# Mutations in a minibinder against an ECs1072 family phage-associated protein

The target is an ECs1072 family phage-associated protein from Enterobacterales.

Target sequence: MSDYSGLLQAIKKRVCENNGVDIFLLSVPRGDNPRVNQIWQRVAQIFILECVLDKYRMEYGSLYSPLENEKALHHMILGITKWSLPEIRALSFNDCMFIISEHLQGMGLPLHILEYLESLNLPTTSYRLDELSEEDWDPKENSFYL

Starting minibinder: PLTPEQERRRRLRRVQLIIILFWASYLADDDDDPYEFDLEEVDKVALNDEAFEALAEEIVRKRR

The predicted pose of the binder on its target:
């Protein structure tokens, strides 16, 4: 059974540590602090990515090719771009996110995920994320909670 | 007055637009300025499928 609260906490910890933000600031009323809202946006996007990839692995993975870790993301990008696998494997995380962002807008999330996200009271302002650490996404660590 | 089901649908549509807003940030060519959407505008259209989709498309277009 997936542990979404544990997953979110793991993502918060990693993103805050990588980008020099005190994780406590995500626990308090955020007001309009731009940096804290930017971090929440990144945390939420990585959480959503993990949910999307978990669903993707169930649809396209198999016992012999489970699309673990980054392989699900690369497989999705292969379907979108038709680029060679070496080119896809050379992409940075932020470039991967750029490529898949329009595709993710068209992908529905299960109702229980939407309800969980609603409970987080996410910020309603969006910021550039391409300046944030490429180390923010750790699919191997995150898989423990899925 | 909204029914409980309509209230739930409205709350979930706010989340859907927030997610769209977050992903659109990667598509923006001019991304020096933060983008914020108006929750009151969202609430006005939240139960109208065509207006909601038009707002969602406008948000993506504004970030490009």
């Amino acid at each position: 059974m997936s542990d979404y609260s544990g997953l979110l906490q793991a993502i918060k910890k990693r993103v805050c540590e990588n980008n020099g933000v005190d994780i406590f600031l995500l626990s308090v009323p955020r007001g309009d602090n731009p940096r804290v809202n930017q971090i929440w946006q990144r945390v939420a996007q990585i959480f959503i990515l993990e949910c999307v990839l978990d669903k993707y692995r169930m649809e396209y993975g198999s016992l012999y090719s489970p699309l673990e870790n980054e392989k699900a993301l690369h497989h999705m990008i292969l379907g979108i771009t038709k680029w060679s696998l070496p080119e896809i494997r050379a992409l940075s995380f932020n470039d991967c996110m750029f490529i898949i962002s329009e595709h993710l807008q068209g992908m529905g999330l299960p109702l229980h995920i939407l309800e969980y996200l609603e409970s987080l009271n996410l910020p309603t302002t969006s910021y550039r994320l391409d300046e944030l650490s490429e180390e923010d996404w750790d699919p191997k660590e995150n898989s423990f909670y899925l | 007055p909204l029914t409980p089901e309509q209230e739930r649908r409205r709350r979930l549509r706010r989340v859907q637009l927030i997610i769209i807003l977050f992903w659109a940030s990667y598509l923006a060519d001019d991304d020096d300025d933060p983008y914020e959407f108006d929750l009151e505008e969202v609430d006005k259209v939240a139960l109208n499928d065509e207006a909601f989709e038009a707002l969602a498309e406008e948000i993506v277009r504004k970030r490009r």

All structures and effects on binding described here are computed, and none has been measured.

## F22->E

Binder F22, in helix 1, lies against target Q41, A44, Q45, L122 and P123. Replacing it with glutamate is predicted to be damaging. E22 keeps Q41 and Q45 but loses A44, L122 and P123, which suggests that a carboxylate cannot stand in for a ring on this partly nonpolar surface.

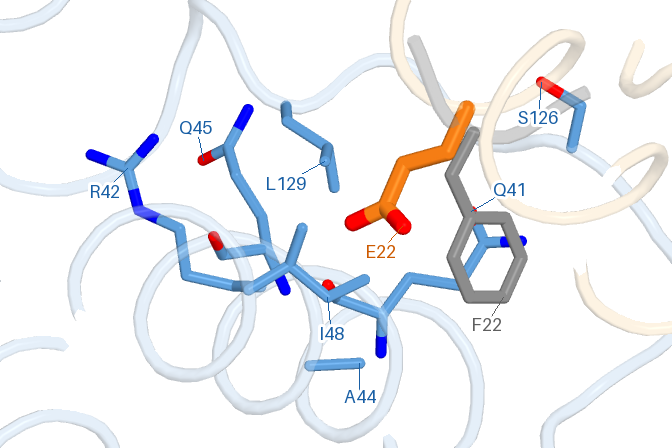
F22->E near target Q41, A44 and Q45, with the old side chain in gray, the new one in orange and target residues in blue. Throughout, dashed lines are the polar contacts of just the one model drawn; a bond that most other predictions lack is treated as absent in the text.

## I19->T + F37->R + R63->T

Binder I19 touches target I48 and L117, F37 rests on target T124 and pairs with its backbone, and R63 grazes target S126. The mutant ranks far lower than the starting design. It cannot be docked reliably, so lost hydrophobic contact at position 19 or 37 is only a possible cause.

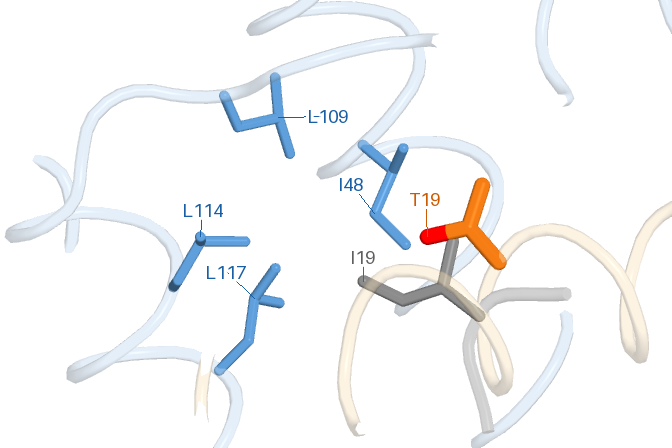
I19->T among target I48, L109, L114 and L117.

## W23->F

In helix 1, binder W23 contacts target I48, M97, S101, L104 and Q105. Phenylalanine is predicted to be tolerated, but brings no gain and is not kept. The smaller ring exchanges Q105 for Q45 and retains the other partners, so the full indole appears unnecessary.

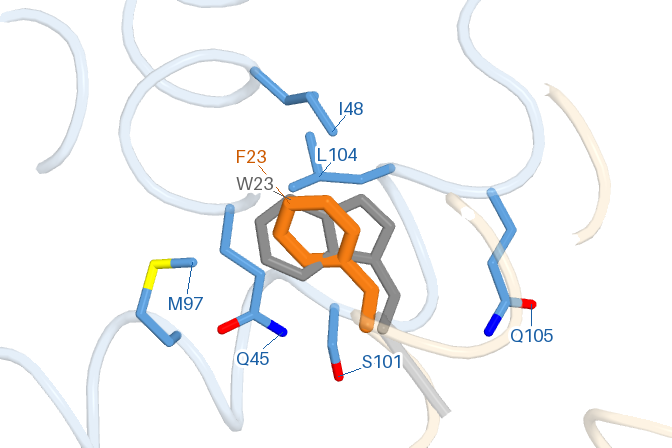
W23->F beside target I48, M97, S101 and L104.

## Q16->L + W23->F + D31->G

Alongside the same ring substitution, this mutant alters binder Q16, which touches target L114, and loop residue D31, which forms a salt bridge with target R128. Predicted affinity is lower than for the starting design. L16 still meets L114, while G31 loses the salt bridge. Since W23->F alone is neutral, the cost probably comes from the other mutations or from the combination.

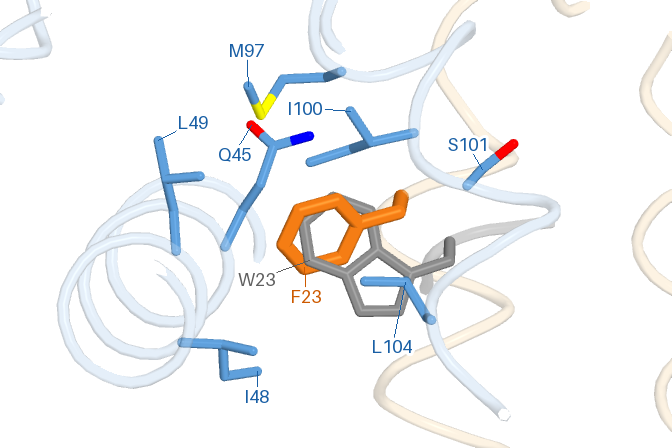
W23->F within the triple mutant, with target I48, L49, M97 and I100.

## E36->M

Binder E36 sits in the loop after helix 1, against target T125. With methionine here, the design scores level with the start. M36 keeps the same contact, which apparently does not depend on a negative charge.

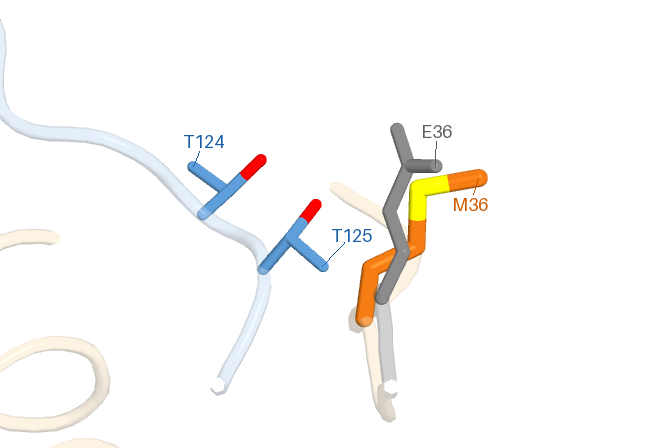
E36->M next to target T124 and T125.

## E36->F

The same binder glutamate, on target T125, now becomes aromatic. Predicted affinity is again about unchanged, and E36 stays. F36 only brushes target T124 and T125, suggesting that extra hydrophobic bulk finds little to bury here.

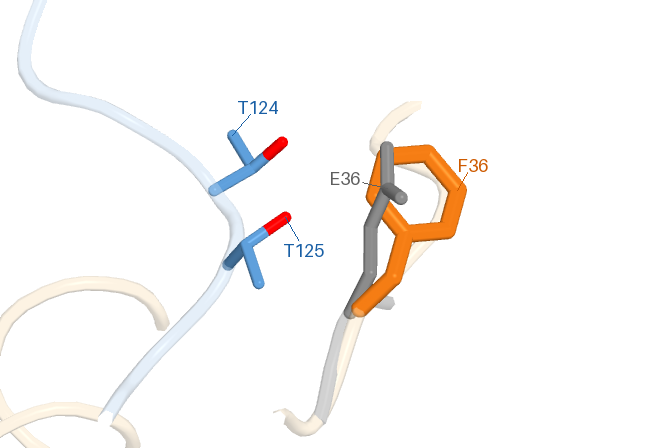
E36->F next to target T124 and T125.

## L21->W + D31->E + R63->E

Binder L21 lies on target T125 and S126, D31 pairs with target R128, and R63 is at the edge of target S126. This mutant is expected to be a weaker binder than the starting design. W21 adds target T124, but E31 loses the salt bridge, E63 has no lasting contact, and binder I18 leaves target L122 and T124. The indole may crowd its helical neighbour, though its effect cannot be separated from the others.

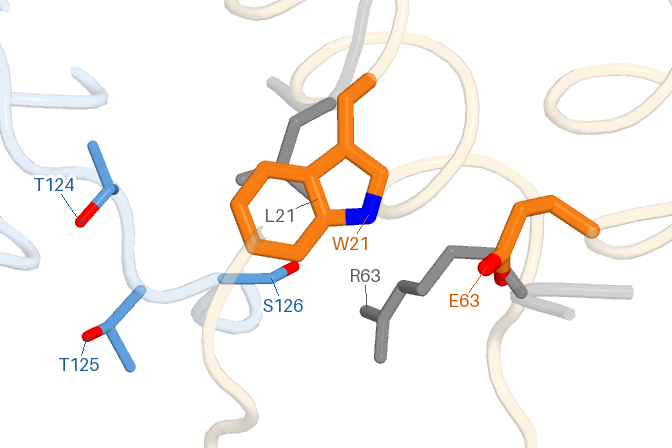
L21->W and R63->E with target T124, T125 and S126.

## A24->N

Binder A24, in helix 1, makes only glancing contact with target Q105. The asparagine mutant scores below the starting design. N24 hardly reaches target S101, while binder F22 loses target Q45 and binder L21 loses target T125. A larger polar residue with less helical preference may disturb how the helix sits.

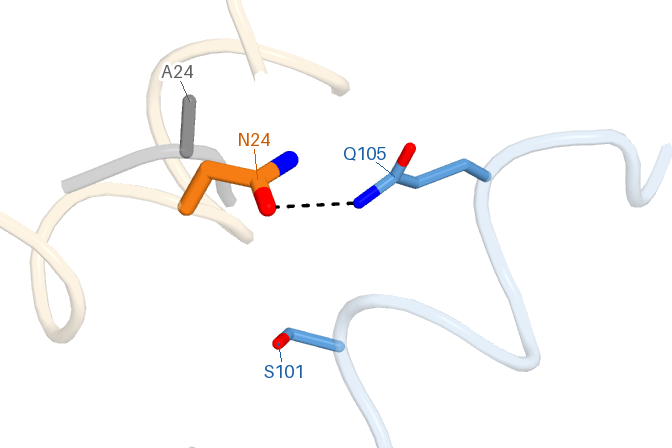
A24->N near target S101 and Q105.

## S25->D

Binder S25 forms a hydrogen bond with target Q41. Aspartate in its place ranks lower than the start. D25 bonds to target S126 instead, and binder F22 loses its hold on target Q45. The new bond seemingly fails to repay what is lost along that target helix.

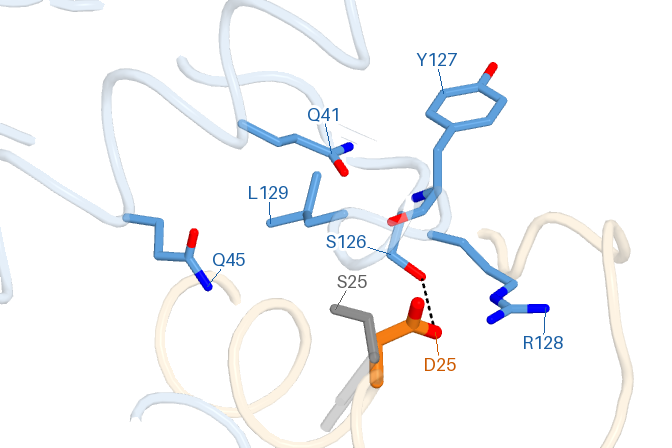
S25->D with target Q41, Q45 and S126.

## I20->V + D30->E + D32->A

Binder I20 grazes target Q105. In the loop, D30 has no stable partner and D32 forms a salt bridge with target R128. The combination is predicted to be advantageous and becomes the best design so far. A32 gives up the salt bridge, but E30 lies against R128, and the backbones of binder D29 and E30 form hydrogen bonds to it. V20 remains peripheral. A better fit of the loop around R128 is a plausible reason, although no single mutation can be credited.

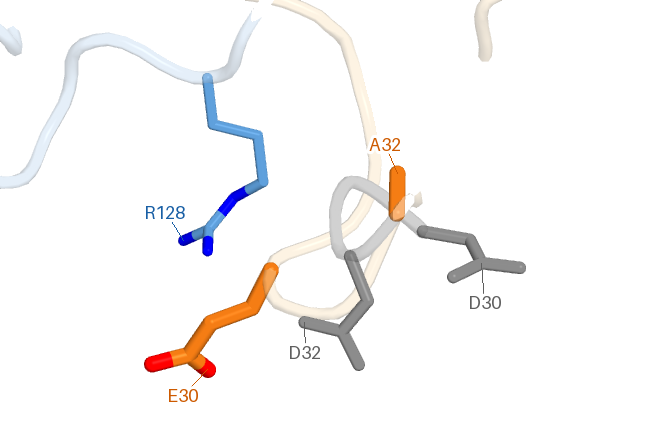
D30->E and D32->A around target R128, with the earlier binder superposed on the new pose.

## W23->N

In the updated design, binder W23 touches target I48, M97, I100, S101, L104 and Q105. Asparagine ranks about equal to the best design so far and is not adopted. N23 forms hydrogen bonds with target Q45 and the L104 backbone, and binder I19 gains target Q105 and G106. These contacts may compensate for the missing ring.

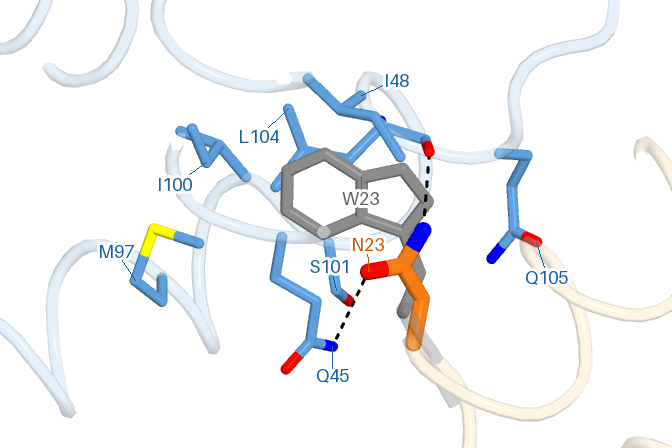
W23->N among target Q45, I48, M97 and L104.

## Q16->V + F22->Y + E30->D

Binder Q16 touches target L114, F22 spans target Q41, A44, Q45, L122 and P123, and E30 lies along target R128. Together the mutations are predicted to be tolerated, leaving the best design so far unchanged. V16 keeps L114, and Y22 bonds to the P123 backbone. D30 makes a salt bridge with R128 but approaches the like charge of target D130, so gains and losses may cancel.

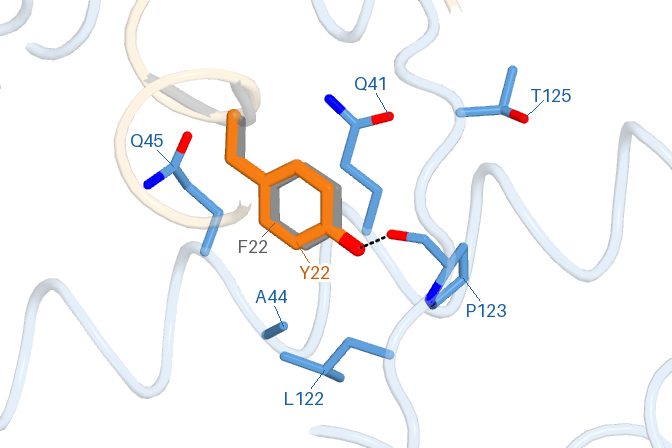
F22->Y within the triple mutant, with target Q41, A44, L122 and P123.

## F22->Y

Binder F22, between the target's Q41 helix and P123 loop, now changes on its own. Predicted affinity is higher, and the mutation is carried forward. Y22 retains target Q41, A44 and L122 and forms a hydrogen bond to the P123 backbone. The gain probably comes from adding a hydroxyl while preserving the ring, and it implies that Q16->V, E30->D or both offset this benefit in the previous mutant.

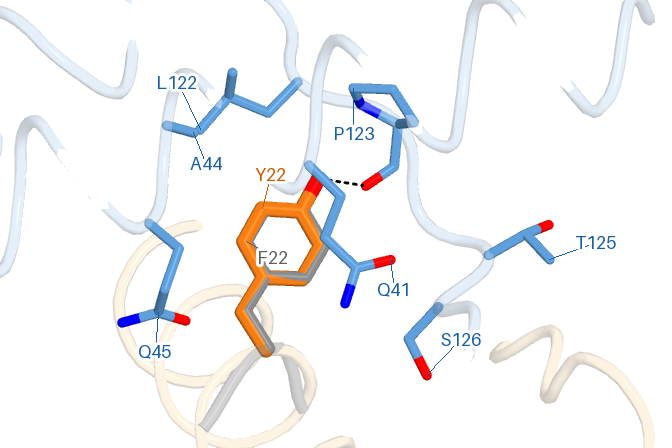
F22->Y alone, with target Q41, A44, L122 and P123.

## E30->P

Binder E30 rests against target R128 and bonds to it through the backbone. Proline scores below the best design so far. P30 contacts target F98 instead, and although binder D31 regains a salt bridge with R128, helix 1 loses contacts with target A44, I48 and L122. The constrained proline backbone may reshape the loop and unsettle the adjoining helix.

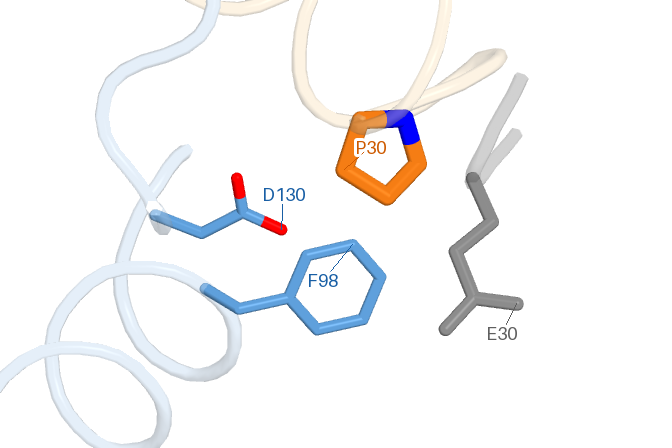
E30->P near target F98 and D130, with the earlier binder superposed on the new pose.

## R11->F + V15->A + I19->V

Along helix 1, binder R11 forms a salt bridge with target E118, V15 touches target L117 and E118, and I19 meets target I48 and L117. Changing them together is predicted to be severely damaging. No dependable binding mode emerges. Removing the charge pair while shrinking neighbouring hydrophobic side chains could undermine this face of the helix, but their separate shares are unknown.

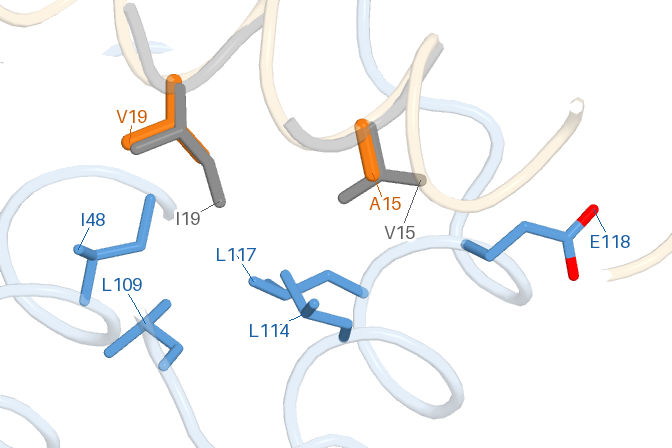
I19->V and V15->A, superposed on the earlier pose, with target I48, L117 and E118.

## V20->N

Binder V20 has only a marginal contact with target Q105. The asparagine mutant is expected to be a much weaker binder than the best design so far. The binder shifts, N20 meets target M58, and binder I18 and Y22 lose contacts. Valine's slight contact does not explain so large an effect; a nonpolar residue here may instead support the binder's own helix or fold.

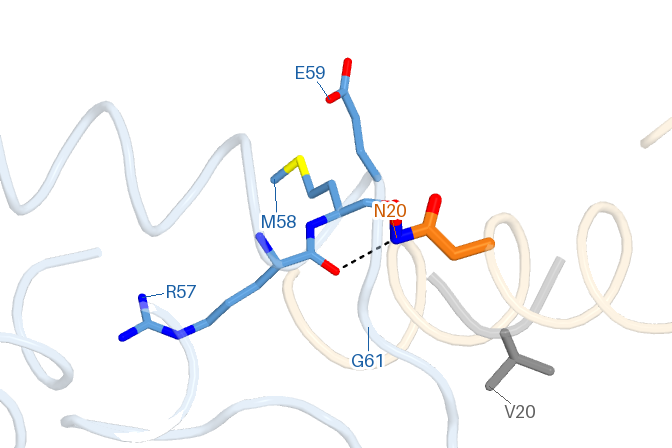
V20->N near target R57, M58 and E59, with the earlier binder superposed on the new pose.

## L21->Q + D29->E + A32->M

Binder L21 now lies on target T124 and S126, while the D29 backbone bonds to target R128 and A32 skims that arginine. Predicted affinity is far lower for this mutant. Its placement is too uncertain for contacts to explain the result, though a polar residue at 21 or an altered loop shape could contribute.

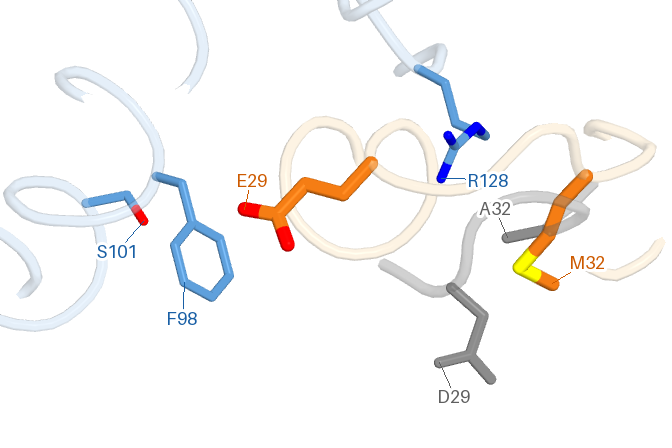
D29->E and A32->M, superposed on the earlier pose, with target F98, S101 and R128.

## I19->M + Y22->S + D31->A

Binder I19 contacts target I48 and L117, Y22 links target Q41 and A44 to L122 and P123, and D31 lightly touches target R128. The mutant scores far below the best design so far. M19 keeps only I48, S22 scarcely reaches target Q45 and L129, and A31 has no persistent partner. Loss of the ring is a likely contributor, consistent with F22->E, but is not isolated here.

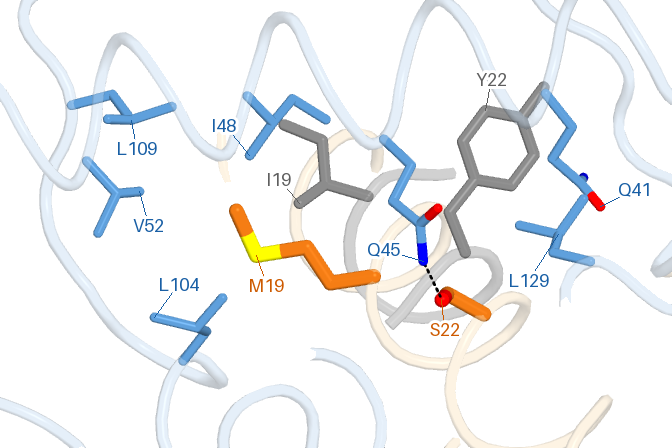
Y22->S and I19->M with target Q41, Q45, I48 and L129.

## A24->S + S25->G + D31->L

Binder S25 bonds to target Q41, whereas A24 and D31 just reach target Q105 and R128, respectively. This combination ranks far lower than the best design so far. Positions 24 and 25 disengage, and L31 stays marginal. The binder moves, separating Y22 from target L122 and breaking the hydrogen bond from binder Y26 to target R42. Serine and glycine may loosen the end of helix 1, although D31->L could also play a part.

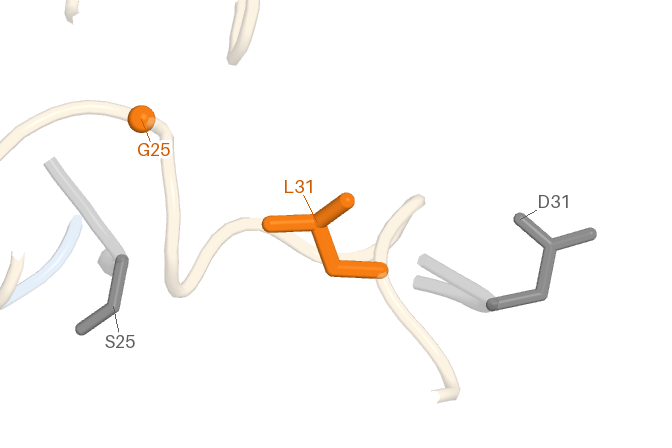
S25->G and D31->L, with the earlier binder superposed on the new pose and no target residue near enough to draw.

## I20->V + F22->Y + D30->E + D32->A

The best design overall carries these four mutations. It ranks far higher than the starting design, and its interface is predicted with confidence.

Final sequence: PLTPEQERRRRLRRVQLIIVLYWASYLADEDADPYEFDLEEVDKVALNDEAFEALAEEIVRKRR

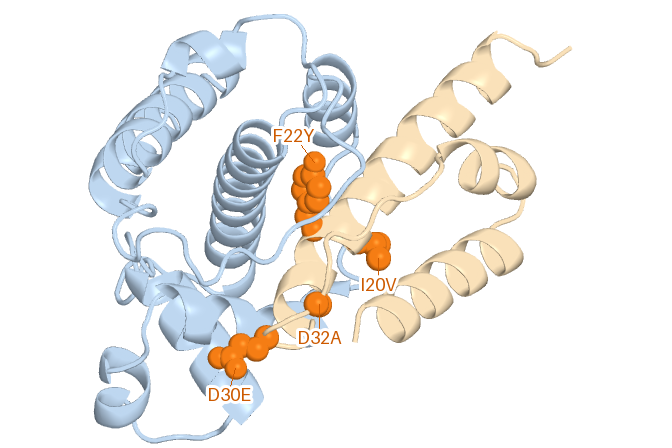
The final complex, with the target in pale blue, the binder in pale orange and the mutated side chains as orange spheres.

The predictions favor a helix that lays nonpolar side chains across target I48, L114, L117 and L122, here through binder L12, V15, I18 and I19, with binder R11 paired to target E118. Evidence for these positions comes from modelled contacts and combined mutations only. The clearest preference is at binder position 22, where tyrosine supplies both a ring and a hydrogen bond to the target P123 backbone. Binder S25 bonds to target Q41, and binder Y26, never mutated, covers target M97, F98 and L129.

Beyond the helix, the favored loop holds target R128 through backbone hydrogen bonds, with glutamate at binder position 30 and alanine at 32, while binder Y35 and F37 pair with the backbone of target S126 and T124. There is latitude at binder position 23, which accepts phenylalanine or asparagine despite the extensive contacts of tryptophan, and at 36, which accepts methionine or phenylalanine.

The predictions disfavor losing the ring at binder position 22, and placing asparagine at 20 or 24, aspartate at 25 or proline at 30. Positions 20 and 24 hardly contact the target, yet they fare better as an aliphatic residue and alanine, probably because these help keep the binding helix in shape.